# A nanobody against methylated-DNA--protein-cysteine methyltransferase

The starting design is a 121-residue nanobody that sits against helices, loops and a short stretch of strand on methylated-DNA--protein-cysteine methyltransferase, a DNA repair protein, here from Pseudomonadota. All structures are models, and binding effects are predicted from them rather than measured.

Target sequence: MNAGPDPQADPGAALTALLGQPPQGPAALAAAWFDTPLGAMIAVADSDRLHLLEFVEREALPAELRRLAKGAGGRIGPGRTAVTDRAEAQITAYFASGLTAFDLPLALHGTDFQQQVWRELQRLPAGATISYAELARRIGRPSAIRAVARANGANQIAVVIPCHRVIGSDGGLTGYGGGLWRKRALLDHETRHFPA

Starting nanobody: QVQLVESGGALVQPGGSLRLSCAASGFTVRTAYMRWYRQAPGKEREWVAGIIGDDSFTSYEDSVEGRFTISRDDARNTVYLQMNSLKPEDTAVYYCAALVVTSRPEVEHYWGQGTQVTVSS

Structure prediction before any mutation:
């Protein structure tokens, strides 16, 4: 349990803590929290698309939410949509070993290059991994390995866009915004339940 | 018709042990995200432990890790919470909860009525 407000008991206070100010005006995006075996997650969606899905303990989460609220995503308030409910259901099915691929409508907030990287990641099946160099090759940018790694780390839709499936050429995990222990846990889960 | 029935709550001395049971009907515990929550007087309900998946992936709230063990008996469709090294701050009503994913993936949340655990000298 973290030191801040319990988001499931008081979602408005939890959201204020993340945004640095109370949500203002009618919300275009709804933020919902749910528990997972690897810790709590927050989903932010409108009625049509999922804009963000993150482990709550991700250090970058407040900055990501502030950018989303300021930009094309609009104001964020507490609440559930059909899309946040579907995200909870599919994440739950993923851990139960019942889901082989996610089917969620996504809104990707990033540069053209970032979106290219994230779309290529979505082609990676559970149980498979690739190197950062191979990801760079797949998007036609073999010399852009560091830029690809930065784009991989900028992913705002955890698990569903499988940035955790990209590892170092030596097999090292290198980094993960939700913590290396979560990256290891996700990869172990996928190896066990989704053999290649 | 879904039903969760907790049992096993009791008065125990500090340092003691207790096992809670949650018998489920109307769905299969093996395919659900089964959890224990607790609520102490004057406090909000808090997550304690969870179990999910064919290989029983378990997780625990920090203050109970190492002392509590969640487990599942698929044949009896029952979830357990083994509580060791009990402390007065573990005093609470313990609730079994299920998150069941339907075929059109939607979630259904189910709660038991709770069982009282009291740890006092």
């Amino acid at each position: 349990m973290n030191a801040g407000p319990d988001p499931q008991a008081d979602p408005g206070a939890a959201l204020t803590a993340l945004l640095g100010q109370p949500p203002q005006g009618p919300a275009a995006l709804a933020a919902a929290w749910f528990d997972t075996p690897l810790g709590a997650m927050i989903a932010v969606a409108d009625s049509d698309r999922l804009h963000l899905l993150e482990f709550v303990e991700r250090e970058a989460l407040p900055a990501e939410l502030r950018r989303l609220a300021k930009g094309a995503g609009g104001r964020i308030g507490p609440g559930r949509t059909a899309v946040t409910d579907r995200a909870e259901a599919q994440i739950t099915a993923y851990f139960a070993s019942g889901l082989t691929a996610f089917d969620l409508p996504l809104a990707l907030h990033g540069t053209d290059f970032q979106q290219q990287v994230w779309r290529e990641l979505q082609r990676l099946p559970a149980g498979a991994t690739i190197s950062y160099a191979e990801l760079a090759r797949r998007i036609g940018r073999p010399s852009a390995i560091r830029a690809v790694a930065r784009a991989n780390g900028a992913n705002q839709i955890a698990v569903v866009i499988p940035c955790h499936r990209v590892i170092g050429s030596d097999g090292g995990l290198t980094g993960y915004g939700g913590g290396l222990w979560r990256k290891r846990a996700l990869l172990d889960h996928e190896t066990r339940h989704f053999p290649a | 018709q879904v039903q969760l029935v907790e049992s096993g709550g009791a008065l125990v001395q500090p340092g003691g042990s207790l096992r809670l049971s949650c018998a489920a009907s109307g769905f299969t515990v093996r395919t659900a995200y089964m959890r224990w929550y607790r609520q102490a007087p004057g406090k909000e309900r808090e997550w304690v432990a969870g179990i999910i998946g064919d290989d029983s992936f378990t997780s625990y709230e920090d203050s109970v890790e190492g002392r509590f063990t969640i487990s599942r008996d698929d044949a009896r469709n029952t979830v357990y919470l083994q509580m060791n090294s009990l402390k007065p701050e573990d005093t609470a009503v313990y609730y079994c909860a299920a998150l069941v994913v339907t075929s059109r993936p939607e979630v259904e949340h189910y709660w038991g009525q709770g069982t009282q655990v009291t740890v006092s000298s």

Numbering is sequential along each chain, with no antibody scheme. In CDR1, Y33 lies on target D35, T36 and P37, while framework Y37 hydrogen-bonds to that aspartate. CDR2 sets I52 and F57 against the nonpolar patch around target P37 and F95, and its D55 pairs with target R192. CDR3 lays L99, V101 and V107 along the target helix carrying E88, A89 and T92.

Each variant is built on, and compared with, the best design so far, called the working design.

## CDR3 along the target helix

V101→S changes a binder valine that rests on target T92. Once it is made, the predicted interaction is weakened. The variant cannot be placed reliably, but a smaller, polar serine plausibly covers the threonine's methyl group less well.

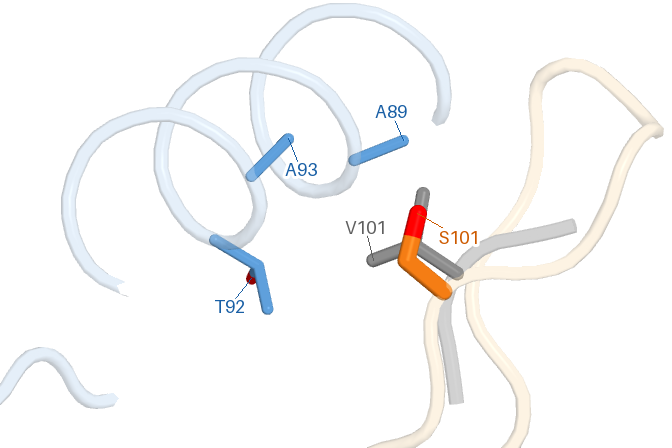
V101→S near target A89, T92 and A93, with the old side chain gray, the new one orange and target residues blue. Throughout, dashed lines are the polar contacts of just the one model drawn; the text counts only contacts that most of the models share.

V107→H replaces the binder valine lying against target E88 and A89. According to the prediction, this variant binds worse than the working design. No dependable pose emerges, though a ring may be too bulky so close to the helix.

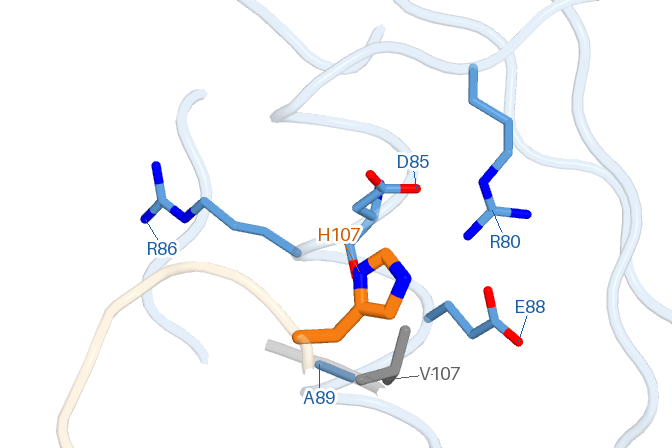
V107→H among target R80, D85, R86, E88 and A89.

L99→H swaps the binder leucine touching target T92. The computed verdict is a probably worse binder. Its placement is uncertain, so I can only suggest that a flat, rigid imidazole fits this space less well than leucine does.

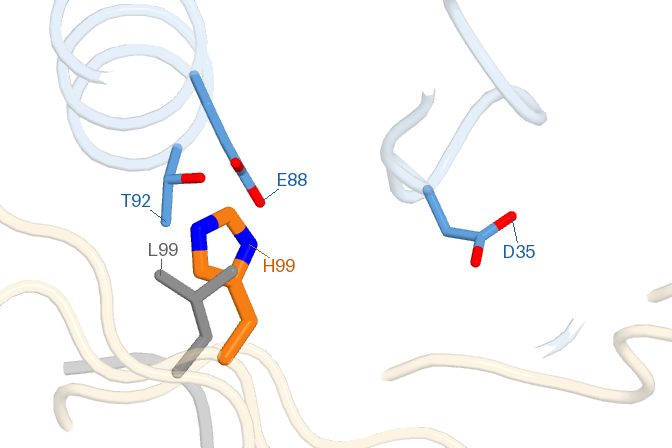
L99→H beside target D35, E88 and T92.

P105→Y alters a binder proline that only grazes target A89 and Q90. With tyrosine in place, the modelled interaction is greatly strengthened, and this becomes the working design. Y105 lies against target R86 and hydrogen-bonds to target D103. The likely advantage is reach: the ring offers a broad face to the arginine and carries a hydroxyl out to the aspartate.

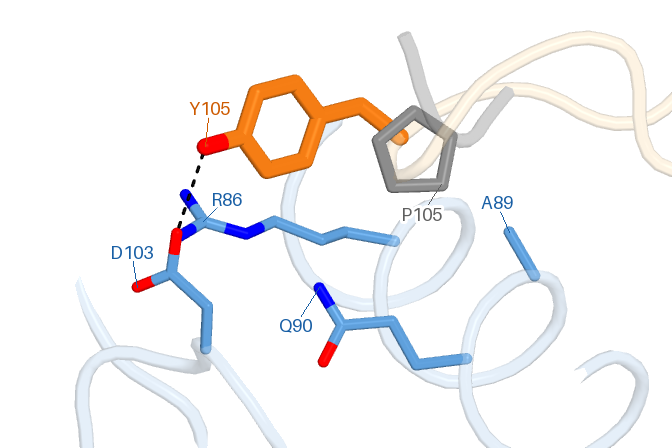
P105→Y with target R86, A89, Q90 and D103.

H109→N replaces a binder histidine that hydrogen-bonds to target E88. The prediction has it binding far worse than the working design. N109 holds no lasting contact, and a new one between binder Y33 and target D35 does not compensate. Asparagine can donate hydrogen bonds, but probably falls short of the glutamate.

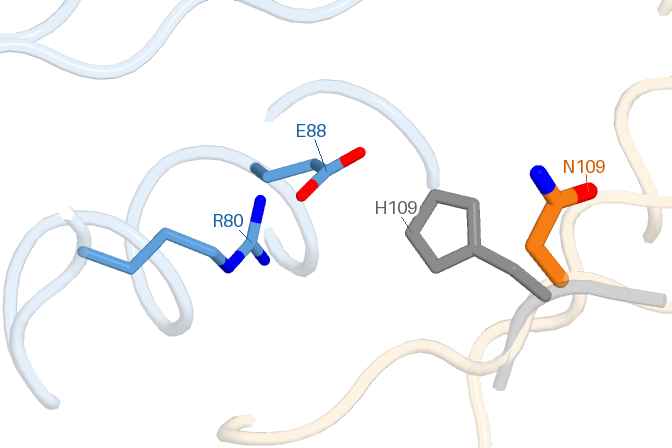
H109→N near target R80 and E88.

S103→F puts a large ring where the binder's serine just brushes target A89. The model marks it as a probably weaker binder. F103 finds no stable partner, which suggests that the added hydrophobic surface has nothing to bury itself against.

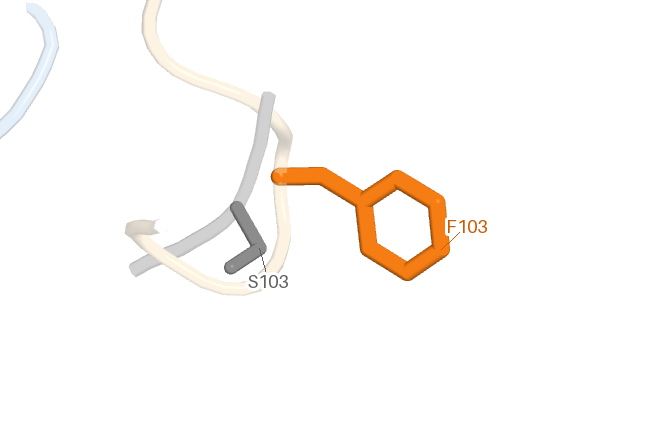
S103→F, with no target residue near enough to draw.

E106→A trims a binder glutamate in glancing contact with target A89. After the substitution, the predicted interaction is about the same, and the working design keeps E106. Alanine skims A89 just as lightly, while binder Y33 picks up target D35. The charge here seems to contribute little.

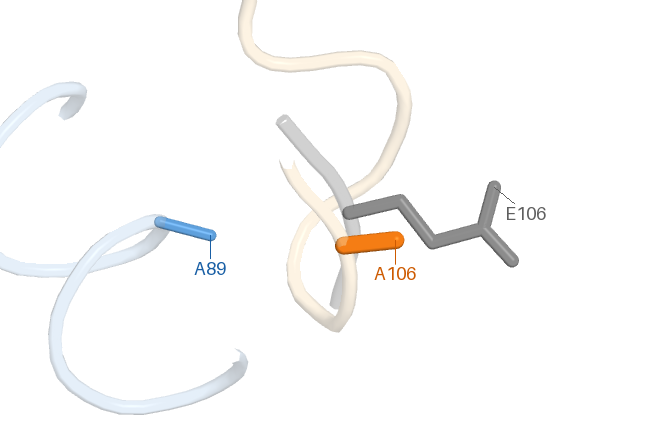
E106→A beside target A89.

R104→P removes a binder arginine that leans on target Q90 and D103 and hydrogen-bonds to the backbone of target A101. It is predicted to bind much like the working design and is not carried forward. Proline only grazes target R86, A89 and Q90, so the contacts do not explain the tie. A stiffer loop might offset the loss.

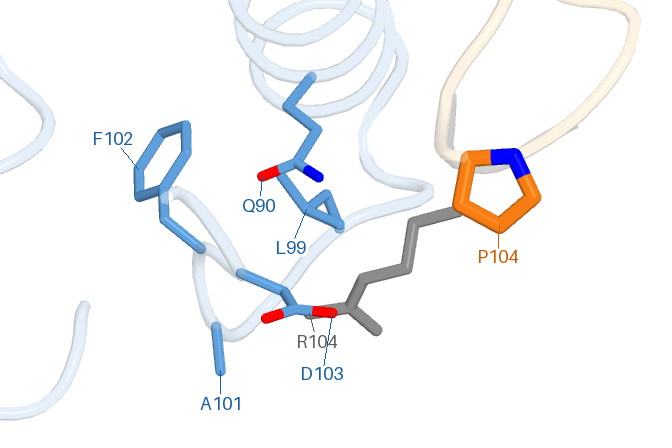
R104→P with target Q90, A101, F102 and D103.

L99→E introduces an acid where the binder leucine now touches both E88 and T92 of the target. The computed call is a probably much worse binder. There is no trustworthy pose, but repulsion from target E88 is a reasonable inference.

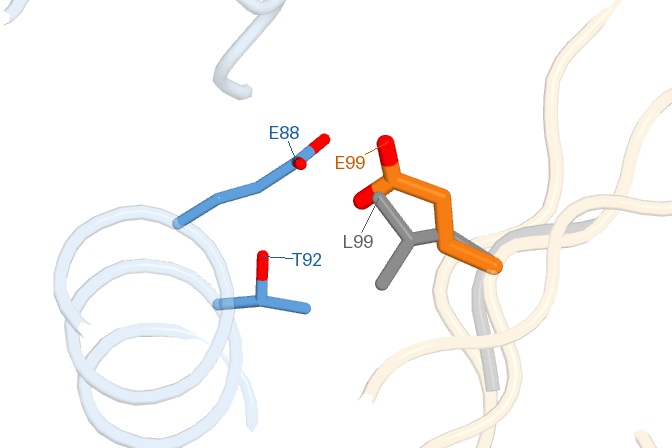
L99→E laid onto the earlier design's pose, with target E88 and T92.

H109→T again changes the binder's hydrogen-bond partner for target E88. Once threonine is in, the predicted interaction is badly undermined. T109 makes no persistent contact, and binder S59 loses its hydrogen bond to the target P37 backbone, although binder Y33 and V101 gain contacts with target D35 and A93, respectively. Like asparagine, threonine is probably too short.

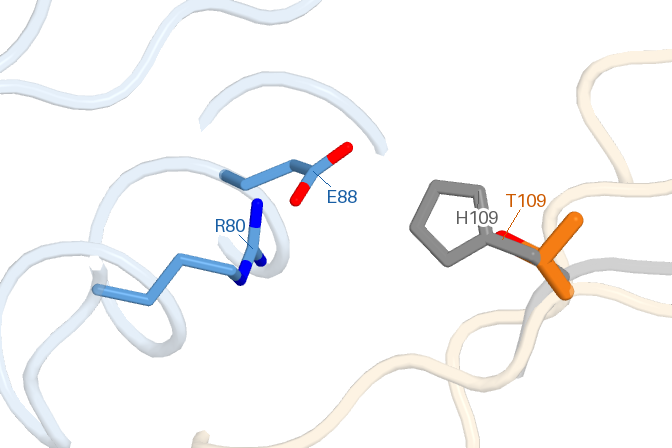
H109→T near target R80 and E88.

## CDR1 and CDR2 around target P37 and H193

I52→Y enlarges the binder isoleucine nestled among target P37, T92, F95 and A96. According to the prediction, it binds far worse than the working design. The complex cannot be modelled with confidence, and a long, hydroxyl-tipped ring may simply overfill this mostly nonpolar site.

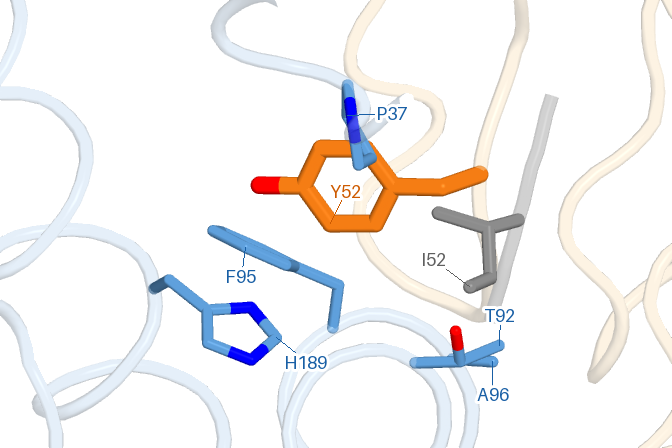
I52→Y among target P37, T92, F95, A96 and H189.

Y33→F takes the hydroxyl off a binder tyrosine that covers target T36 and P37 and hydrogen-bonds to the T36 backbone. The model rates it a probably better binder, and it joins Y105 in the working design. F33 keeps the packing without the hydrogen bond, so contacts alone do not account for the gain. Perhaps stripping water from the hydroxyl costs more than its bond repays.

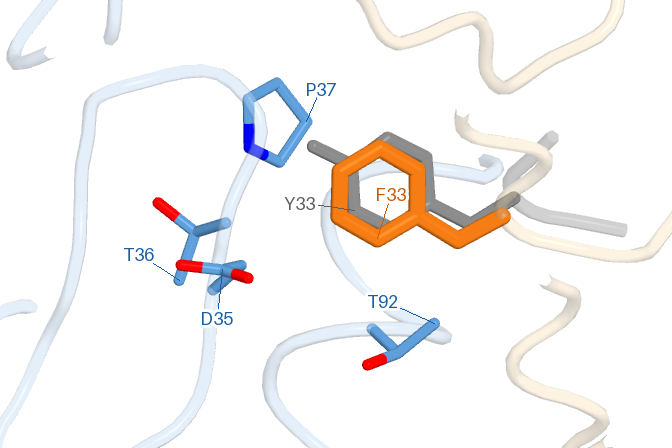
Y33→F with target D35, T36, P37 and T92.

D55→R reverses the charge of a binder aspartate that forms a salt bridge with target R192 and a hydrogen bond with target H193. With this change, the computed interaction is roughly preserved, and D55 stays. Arginine loses both bonds but still lies against H193. Those bonds may be worth little if water competes for them.

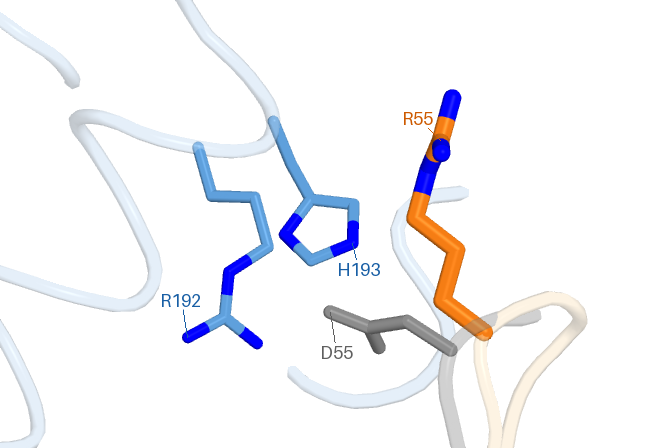
D55→R beside target R192 and H193.

## CDR3 near target E88 and Q90

V107→Y places a ring where the binder valine meets target E88 and A89. Predicted binding is far worse than for the working design. As with histidine, no reliable pose is found, and both results point to limited room against the helix.

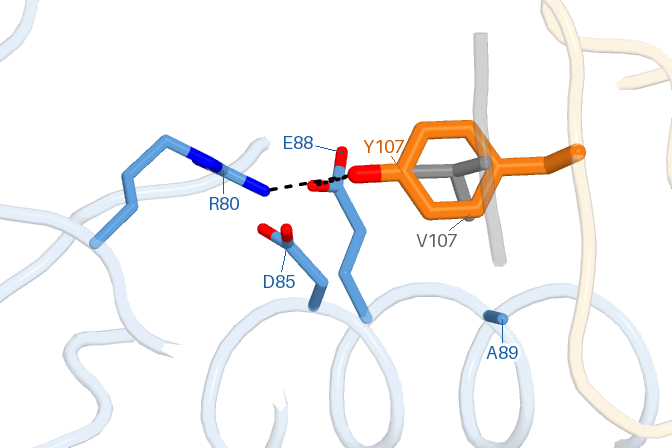
V107→Y among target R80, D85, E88 and A89.

L99→K gives a positive charge to the binder position resting on target E88 and T92. The computed verdict is a probably better binder, and K99 enters the working design. Lysine keeps both contacts, forms salt bridges with target D35 and E88, and hydrogen-bonds to the D35 backbone. Binder R35 also settles against target D35, while binder I52 loses touch with target T92. Lysine's flexible carbon chain likely stands in for leucine while its amine reaches both acids, a combination that histidine and glutamate cannot offer.

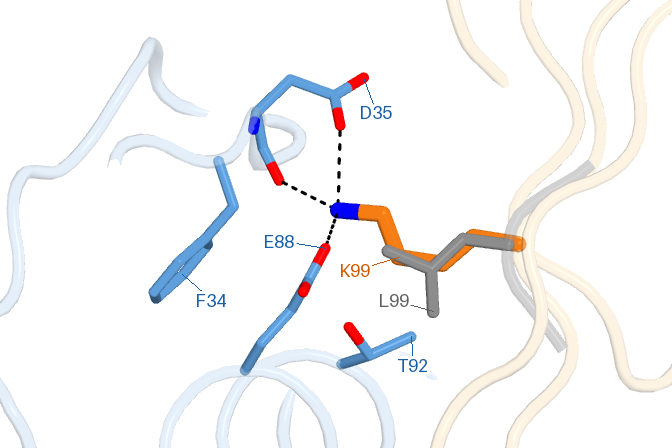
L99→K with target F34, D35, E88 and T92.

R104→H changes the binder arginine that now hydrogen-bonds through its own backbone to target Q90 and also bonds to the target A101 backbone. Once it is made, the modelled interaction weakens. H104 has no consistent contact, and neighbouring Y105 loses its hold on target R86 and D103. Since proline is tolerated in an earlier background, the disturbance to Y105 may matter more than the missing arginine.

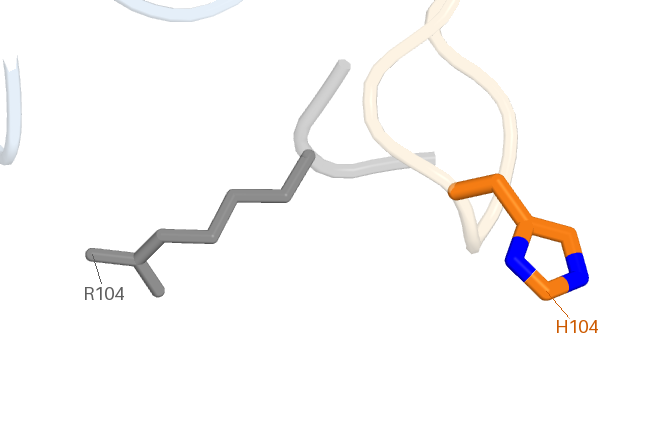
R104→H, with the old binder laid onto the new pose and no target residue near enough to draw.

## CDR2 against target F95 and A96

I52→L moves a branch in the binder side chain touching target P37, F95 and A96. The prediction has it binding worse than the working design. Leucine touches the same residues, and binder D55 and F57 gain packing with target R192 and H189, respectively. However, framework E44 and W47 lose packing with target P5 and D35, and binder R45 loses its salt bridge to target D6. The altered shape may tilt the whole nanobody.

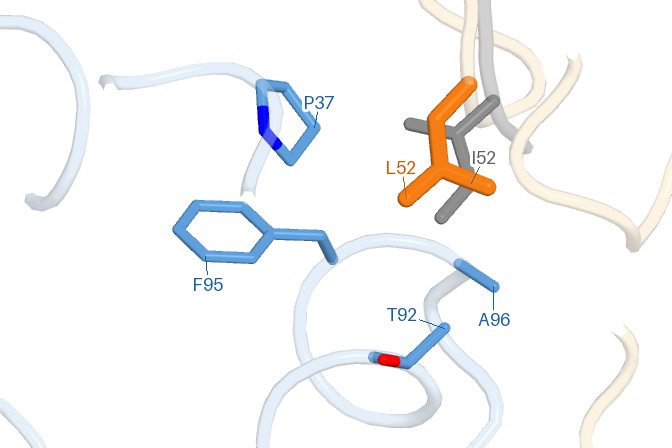
I52→L among target P37, T92, F95 and A96.

## The whole interface

The best design of the series is Y33→F/L99→K/P105→Y. It is predicted to bind far better than the start, and its interface is modelled with confidence.

Final nanobody: QVQLVESGGALVQPGGSLRLSCAASGFTVRTAFMRWYRQAPGKEREWVAGIIGDDSFTSYEDSVEGRFTISRDDARNTVYLQMNSLKPEDTAVYYCAAKVVTSRYEVEHYWGQGTQVTVSS

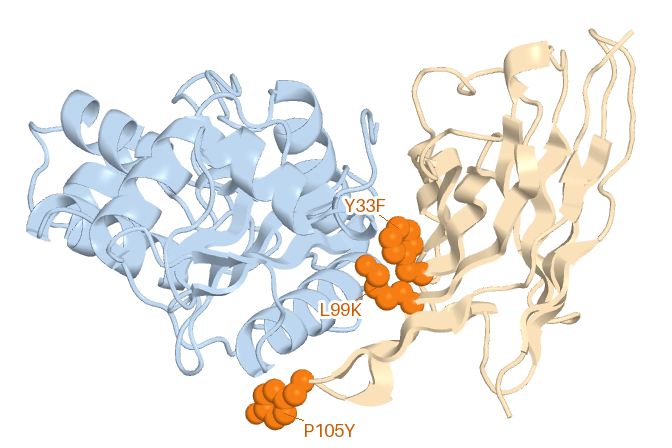
The final complex, with the target pale blue, the binder pale orange and the side chains that differ from the start as orange spheres.

Facing the target's acidic D35 and E88, the predictions favor a long, flexible cation at binder position 99, with H109 retained to hydrogen-bond to E88. Along the helix they favor compact valines at binder positions 101 and 107, plus a tyrosine at 105 to reach target R86 and D103. Around target P37, they prefer nonpolar side chains of the right shape: phenylalanine at binder position 33 and isoleucine at 52.

Binder positions 55 and 106 tolerate the substitutions tried, while 104 accepts proline but not histidine. For predicted binding, avoid glutamate or histidine at 99, short polar residues at 101 and 109, and aromatic rings at 52, 103 and 107.